# Changing a minibinder against an Aerococcus GntR family regulator

The target is a GntR family transcriptional regulator from Aerococcus.

Target sequence: MEFNKRLPIYRQLAEIFRQKMASGEFLPGSELPSRRQVASDLCINPNTVQRAYSLLESEGLIETKQTNHSQVTEDVKRLDDLRQDLVALAIDDFLQKIRPLHVEEKTLMRLLERSLDKKEESSHD

Starting binder sequence: PPQTAEEALEDVLRLIRDLRARGLRAARRIGGPRGEAFARYAEAQARLHQRMLREAIRRYVRESR

Predicted starting complex, target first:
């Protein structure tokens, strides 16, 4: 795995873990890899992993137990909010990409409805 | 360019589809009535995400300079 060295590695690591939680790869209440294991596997400073885990904890996405094990929150609502935040960011990225193109709303809505209709045209007898 | 607008839109739709599919996969791992409830929840979430996208497009026009 390669990190973009021009950006803070701990934020990139936190984003990877957010996506794993949002996608269901990390389930509610499951244990995360130890900070030491992550640092070894990714060849990064343990302090960087600690910063990423602290950021996730401050966001309410993980909890650190007395045994120094961290786990994904059992707060399903918080994980729902995470998923919706990821979708909102993707939508914002989309809008930023199309803004200089000056595409009309009706053209965008037509494209969207066509894409959604393709899914519904999956037939059943 | 956006043919390109269509491609950018597909990227968002792909994320929405991926989240739905992973949720359905998680539902199968849970199994039973709880798994079935989670599957219906994942479908409802996908519909919510589609509504968010539709509303964002409408808002984009309103906020144009």
């Amino acid at each position: 795995m390669e990190f973009n060295k021009r950006l803070p590695i701990y934020r990139q690591l936190a984003e990877i873990f957010r996506q794993k939680m949002a996608s269901g790869e990390f389930l509610p209440g499951s244990e995360l890899p130890s900070r030491r294991q992550v640092a070894s596997d990714l060849c990064i400073n343990p302090n960087t992993v600690q910063r990423a885990y602290s950021l996730l904890e401050s966001e309410g996405l993980i909890e650190t137990k007395q045994t120094n094990h961290s786990q994904v929150t059992e707060d399903v609502k918080r994980l729902d909010d995470l998923r919706q935040d990821l979708v909102a960011l993707a939508i914002d990225d989309f809008l930023q990409k199309i803004r200089p193109l000056h595409v009309e709303e009706k053209t965008l809505m037509r494209l969207l409805e066509r894409s959604l209709d393709k899914k519904e045209e999956s037939s059943h007898d | 360019p956006p043919q390109t607008a269509e491609e950018a839109l597909e990227d968002v739709l792909r994320l929405i589809r991926d989240l739905r599919a992973r949720g359905l996969r998680a539902a199968r791992r849970i199994g039973g009535p709880r798994g079935e409830a989670f599957a219906r929840y994942a479908e409802a979430q996908a519909r919510l995400h589609q509504r968010m996208l539709r509303e964002a497009i409408r808002r984009y026009v309103r906020e144009s300079r």

All structures and effects come from comparing computed models, and none is measured.

## 1. R17K and L19I

The starting binder is the first reference. We change R to K at position 17 and L to I at position 19, where the old residues rest against target K119 and S23, respectively. The takeaway is that predicted binding holds steady, so the reference stays. Binder K17 has no lasting contact, and I19 only grazes target S23 and V87, suggesting that the original contacts contribute little.

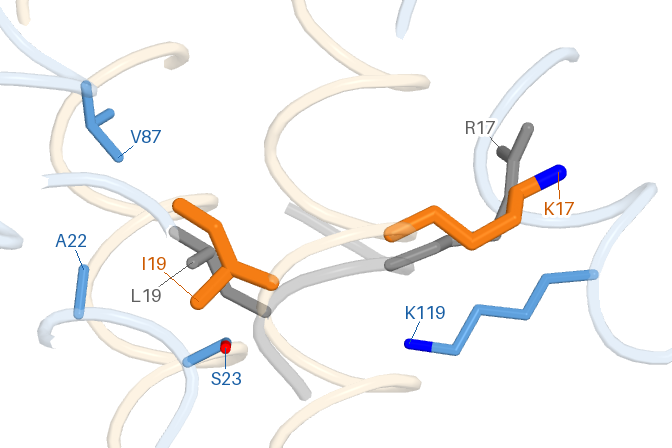
L19I and R17K near target A22, S23, V87 and K119, with old side chains gray, new ones orange and target residues blue. Each close-up shows one of several predicted models, with close polar atoms joined by dashes; some don't hold up in repeat predictions, and the text doesn't count them.

## 2. A5G and R29N

This design changes A to G at position 5 and R to N at position 29, both in helix 1. Binder A5 brushes a hydrophobic target patch including I98, V103 and L111, while R29 skims target G24 and L27. If tested, it should come out behind the reference, so it is dropped. Binder G5 no longer reaches target V103 or L111, and N29 has no stable partner. Both new residues also favor helices less, which may contribute.

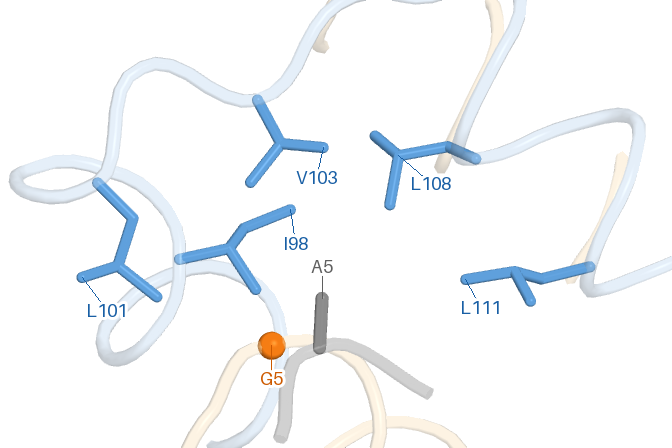
A5G beside target I98, L101, V103, L108 and L111.

## 3. L9R and R54H

We change L to R at position 9 and R to H at position 54. Binder L9 lies against target F94, L111 and L112; R54 meets target M109 and L112 and forms a salt bridge with E113. The pair likely makes the binder neither tighter nor looser, and is not kept. Binder R9 retains target F94 and L111, and both new residues hydrogen bond to the target backbone. Those bonds may offset the lost salt bridge and the repulsion between binder R9 and target R114.

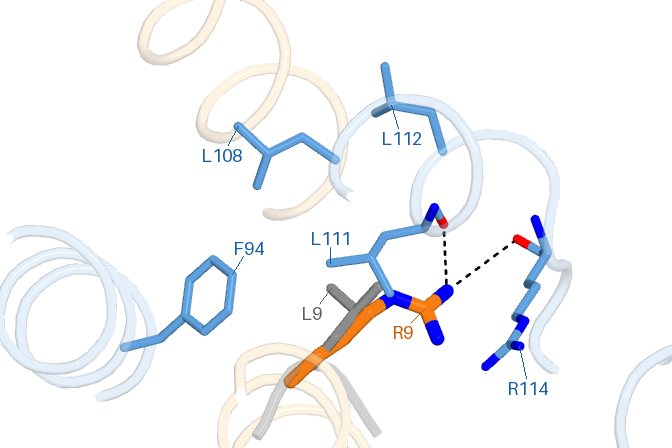
L9R among target F94, L111, L112 and R114.

## 4. R58M and R65N

Here we change R to M at position 58, which lightly touches target E105 and M109, and R to N at position 65, a terminal residue with no regular partner. With these changes we expect steady binding, and the reference stands. Binder M58 settles against target M109, and N65 hydrogen bonds to target E105. These contacts may be too peripheral to matter much.

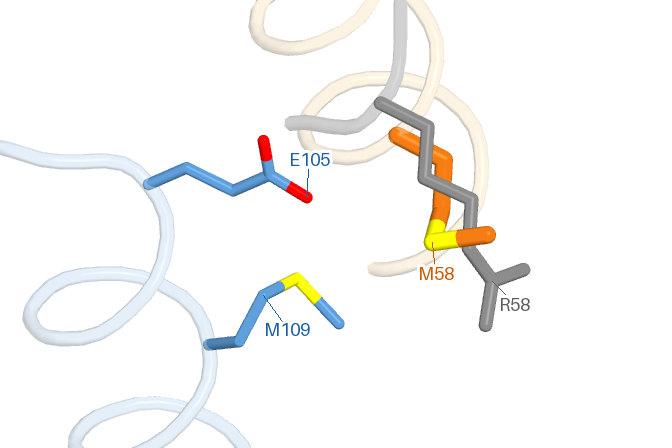
R58M next to target E105 and M109.

## 5. V12F and Y60K

The changes are V to F at position 12 and Y to K at position 60. Binder V12 sits against target I91 and F94, and Y60 covers target L95, I98, R99 and L108. Computationally, this design binds comparably to the reference, which is retained. Binder F12 trades target F94 for V87 and A90, while K60 keeps only target L95 and I98, presumably through its hydrocarbon stem. Gains and losses may cancel.

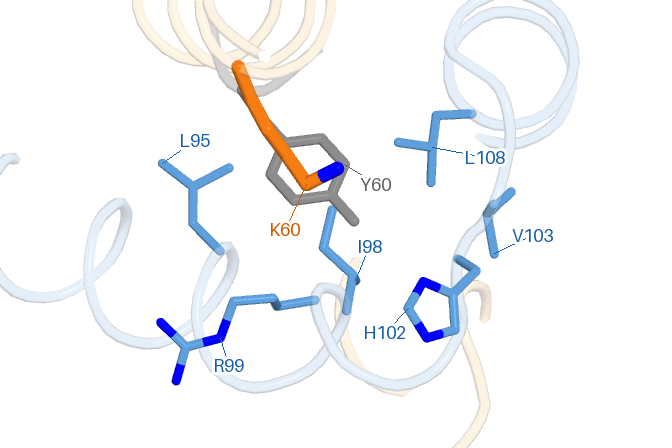
Y60K near target L95, I98, R99 and L108.

## 6. L19F and Q50N

We change L to F at position 19, beside target S23, and Q to N at position 50, beside target L116. The upshot is no change in predicted binding, so neither is adopted. Binder F19 spreads over target Q19, A22, R83, L86 and V87, while N50 still meets target L116. The contacts do not explain why this broader footprint brings no gain.

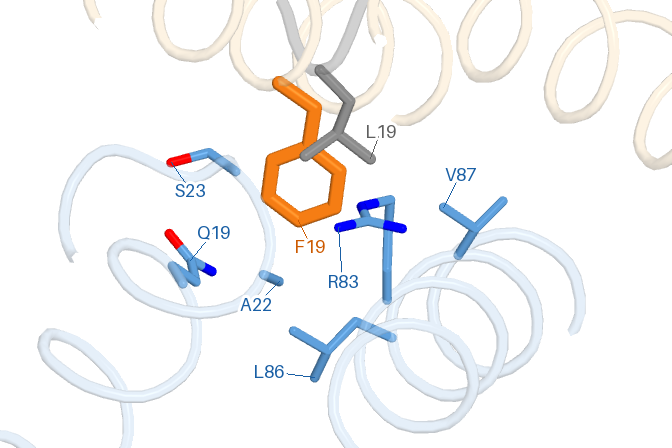
Binder L19F with target Q19, A22, S23, R83, L86 and V87.

## 7. V12L and F38H

This design changes V to L at position 12, which contacts target I91 and F94, and F to H at position 38, which has no persistent contact. In a test it should finish level with the reference, which stays. Binder L12 adds target A90 and H38 skims target S23, G24 and L27, but binder Y60 loses target I98. Position 12 appears to tolerate hydrophobic residues of several sizes.

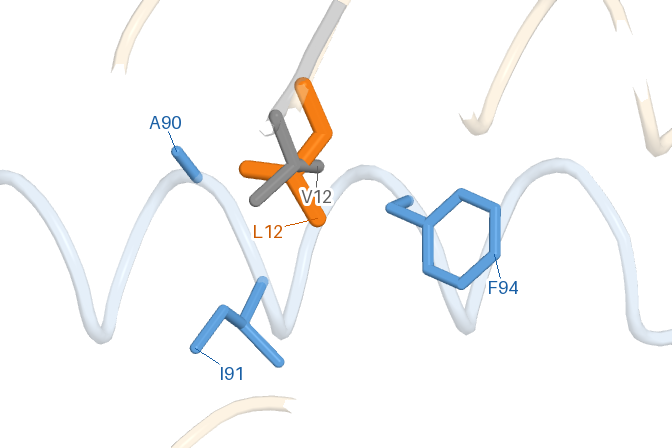
V12L against target A90, I91 and F94.

## 8. E6A and L9I

We change E to A at position 6 and L to I at position 9. Both old residues touch target L111, and binder L9 also meets target F94 and L112. The binder is likely no tighter or looser, so we keep the reference. Those contacts all survive, and binder I9 adds target L108. Exchanging similar hydrophobic side chains probably preserves the fit, and the charge at position 6 seems dispensable.

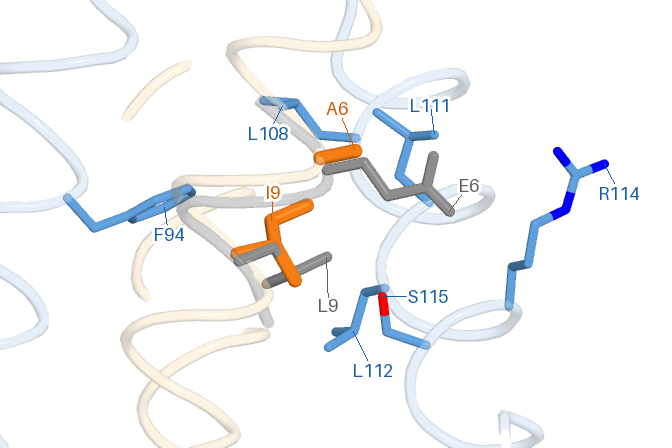
L9I and E6A near target F94, L108, L111 and L112.

## 9. R17N and A56V

The changes are R to N at position 17, which leans on target K119, and A to V at position 56, which only just reaches target I91 and L95 from helix 2. On introducing them, we expect tighter binding, and this design becomes the reference.

Binder V56 now fits against target I91 and L95, while N17 still touches target K119. Elsewhere, binder Q3 gains a hydrogen bond to target K97, although binder L53 loses target I91. Valine's extra methyl groups plausibly fill a hydrophobic gap, but this design cannot separate the two changes.

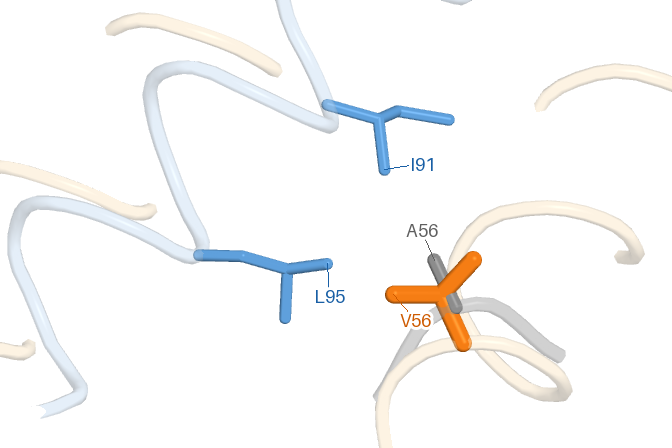
A56V facing target I91 and L95.

## 10. L15Y and N17R

We change L to Y at position 15, which rests on target Q19 and V87, and N to R at position 17, restoring the original residue beside target K119. In the computation, this design binds more favorably than the reference and replaces it, carrying V56 along.

Binder Y15 keeps leucine's partners, adds target A90 and hydrogen bonds to target Q19. Tyrosine may suit this mixed surface because it combines a nonpolar ring with a polar hydroxyl. Binder R17 puts a like charge near target K119, making Y15 the more plausible contributor, though neither change is tried alone.

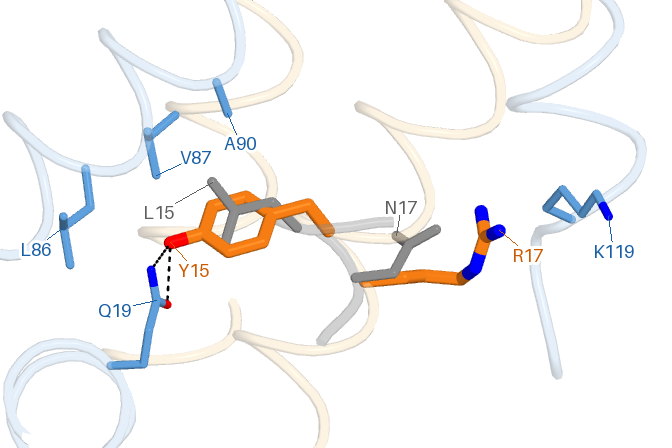
L15Y and N17R with target Q19, L86, V87, A90 and K119.

## 11. G23V and M52Y

Here we change G to V at position 23, whose backbone hydrogen bonds to that of target S23, and M to Y at position 52, which touches target I91. The takeaway is that predicted binding deteriorates, so both are discarded. Binder Y52 keeps its partner, while V23 presses on target S23 and R83 without the backbone bond. Binder Y41 also loses its hydrogen bonds to target D80 and R83. A branched side chain may obstruct the close approach that glycine allows.

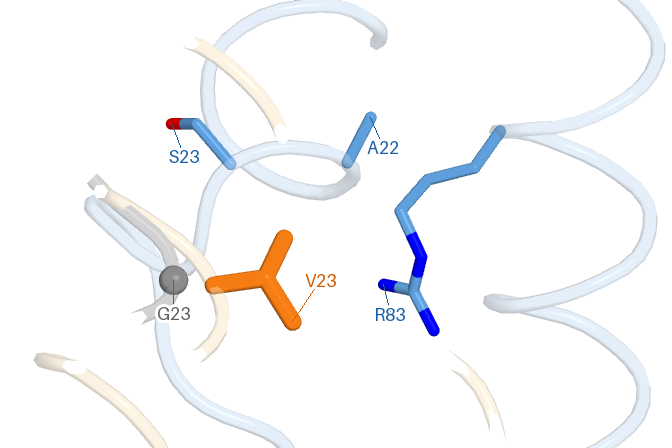
Binder G23V beside target A22, S23 and R83.

## 12. F38Y and R58N

We change F to Y at position 38, which grazes target S23 and G24, and R to N at position 58, which brushes target E105 and M109. If tested, this design should match the reference, which remains in place. Binder Y38 reaches target L27, and N58 stays marginal. The added packing may be balanced by losses elsewhere, including the salt bridge from binder R22 to target E25.

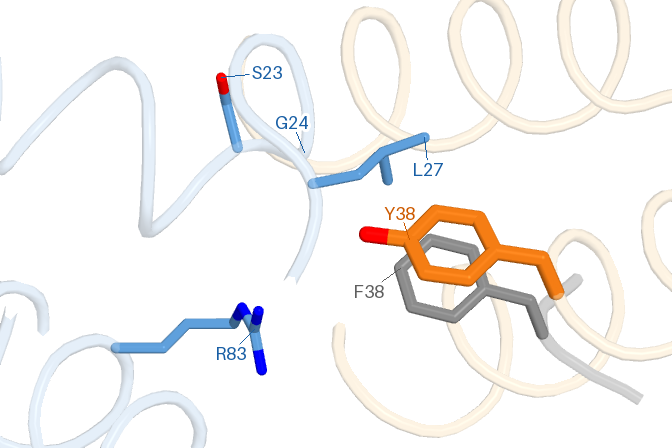
F38Y near target S23, G24, L27 and R83.

## 13. Y15R and R54I

This design changes Y to R at position 15 and R to I at position 54. Binder Y15 engages target Q19, V87 and A90, while R54 touches target M109 and L112 and pairs with E113. The changes likely make a looser binder and are set aside. Binder R15 exchanges tyrosine's contacts for a salt bridge to target D93, close to the positive target K97. Binder I54 keeps only target L112. Either change could be responsible, although design 3 tolerates losing the E113 bridge.

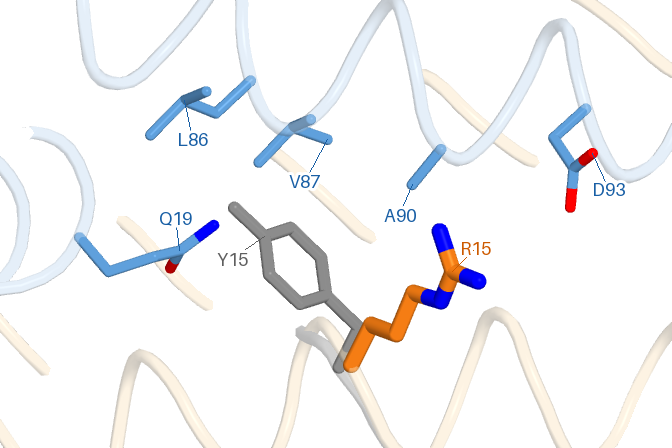
Y15R with target Q19, V87, A90 and D93.

## 14. I57L and V61L

We change I to L at position 57, which lies on target F94, L108 and M109, and V to L at position 61, next to target E105. With both in place, we expect unchanged binding, so the reference holds. Binder L57 swaps target F94 for L112, and L61 adds target L108 and M109. Hydrophobic packing seems to be redistributed without a better overall fit.

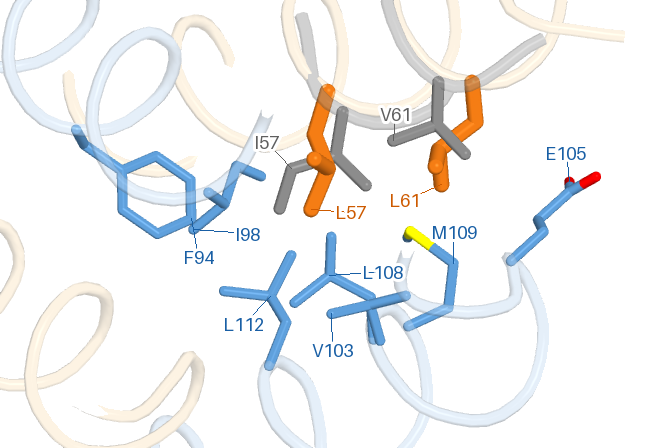
I57L and V61L among target F94, E105, L108, M109 and L112.

## 15. E10Q and Q45W

The changes are E to Q at position 10 and Q to W at position 45, where the old residues hydrogen bond to target S115 and Q84, respectively. Computationally, this design binds far less favorably than the reference and is dropped. Binder Q10 keeps its bond. Binder W45 lies against target R83 and V87, and neither it nor binder H49 now hydrogen bonds to target Q84. The bulky ring probably disrupts a polar network, though removing the charge at position 10 may also matter.

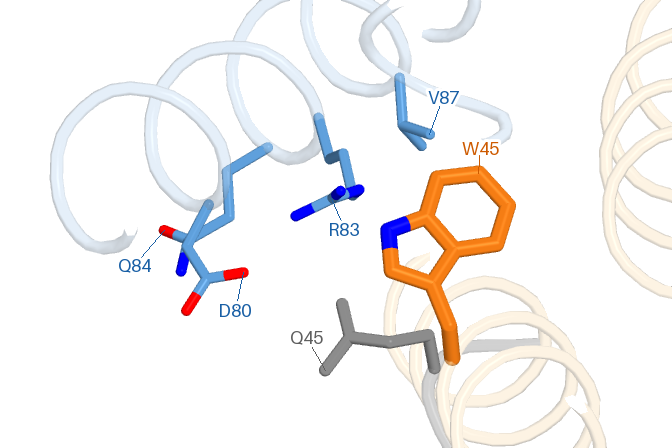
Q45W near target D80, R83, Q84 and V87.

## 16. Y15M and R62N

We change Y to M at position 15, which contacts target Q19, V87 and A90, and R to N at position 62, which has no stable partner. The upshot is weaker predicted binding, and the reference stays. Binder M15 covers target L86, V87 and A90 but loses Q19, while binder N62 remains unengaged. The salt bridge from binder R22 to target E25 also disappears. Losing tyrosine's ring and hydrogen bond is a plausible cause, consistent with design 13.

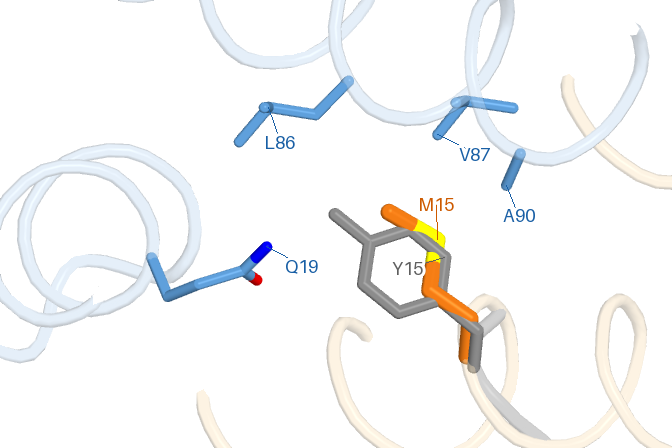
Y15M beside target Q19, L86, V87 and A90.

## What the target wants from a binder

The best binder by prediction is design 10. It differs from the start only by L to Y at position 15 and A to V at position 56.

Final sequence: PPQTAEEALEDVLRYIRDLRARGLRAARRIGGPRGEAFARYAEAQARLHQRMLREVIRRYVRESR

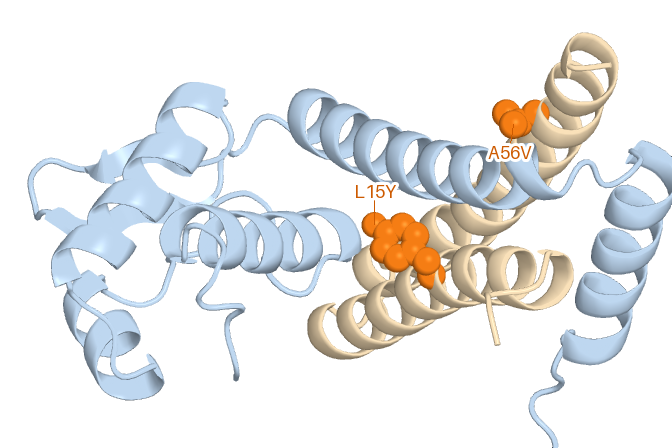
The final complex, with the target pale blue, the binder pale orange and the side chains from L15Y and A56V as orange spheres.

The predictions favor hydrophobic residues at binder positions 9, 12, 53, 56 and 57, facing the target surface around I91, F94, L95 and L112. They prefer valine at 56 together with tyrosine at 15, which both covers target V87 and A90 and hydrogen bonds to Q19. Positions 9, 12 and 57 accept related hydrophobic side chains, and 9 even accommodates arginine.

Beside this surface, the models favor glycine at binder position 23 and polar groups at Y41, Q45 and H49, opposite target D80, R83 and Q84. They argue against bulk at 23 or 45, replacing Y15, and helix-weakening residues at 5 and 29, although each warning rests on paired changes. Extra contacts alone, as at positions 19, 58 and 61, do not reliably improve predicted binding.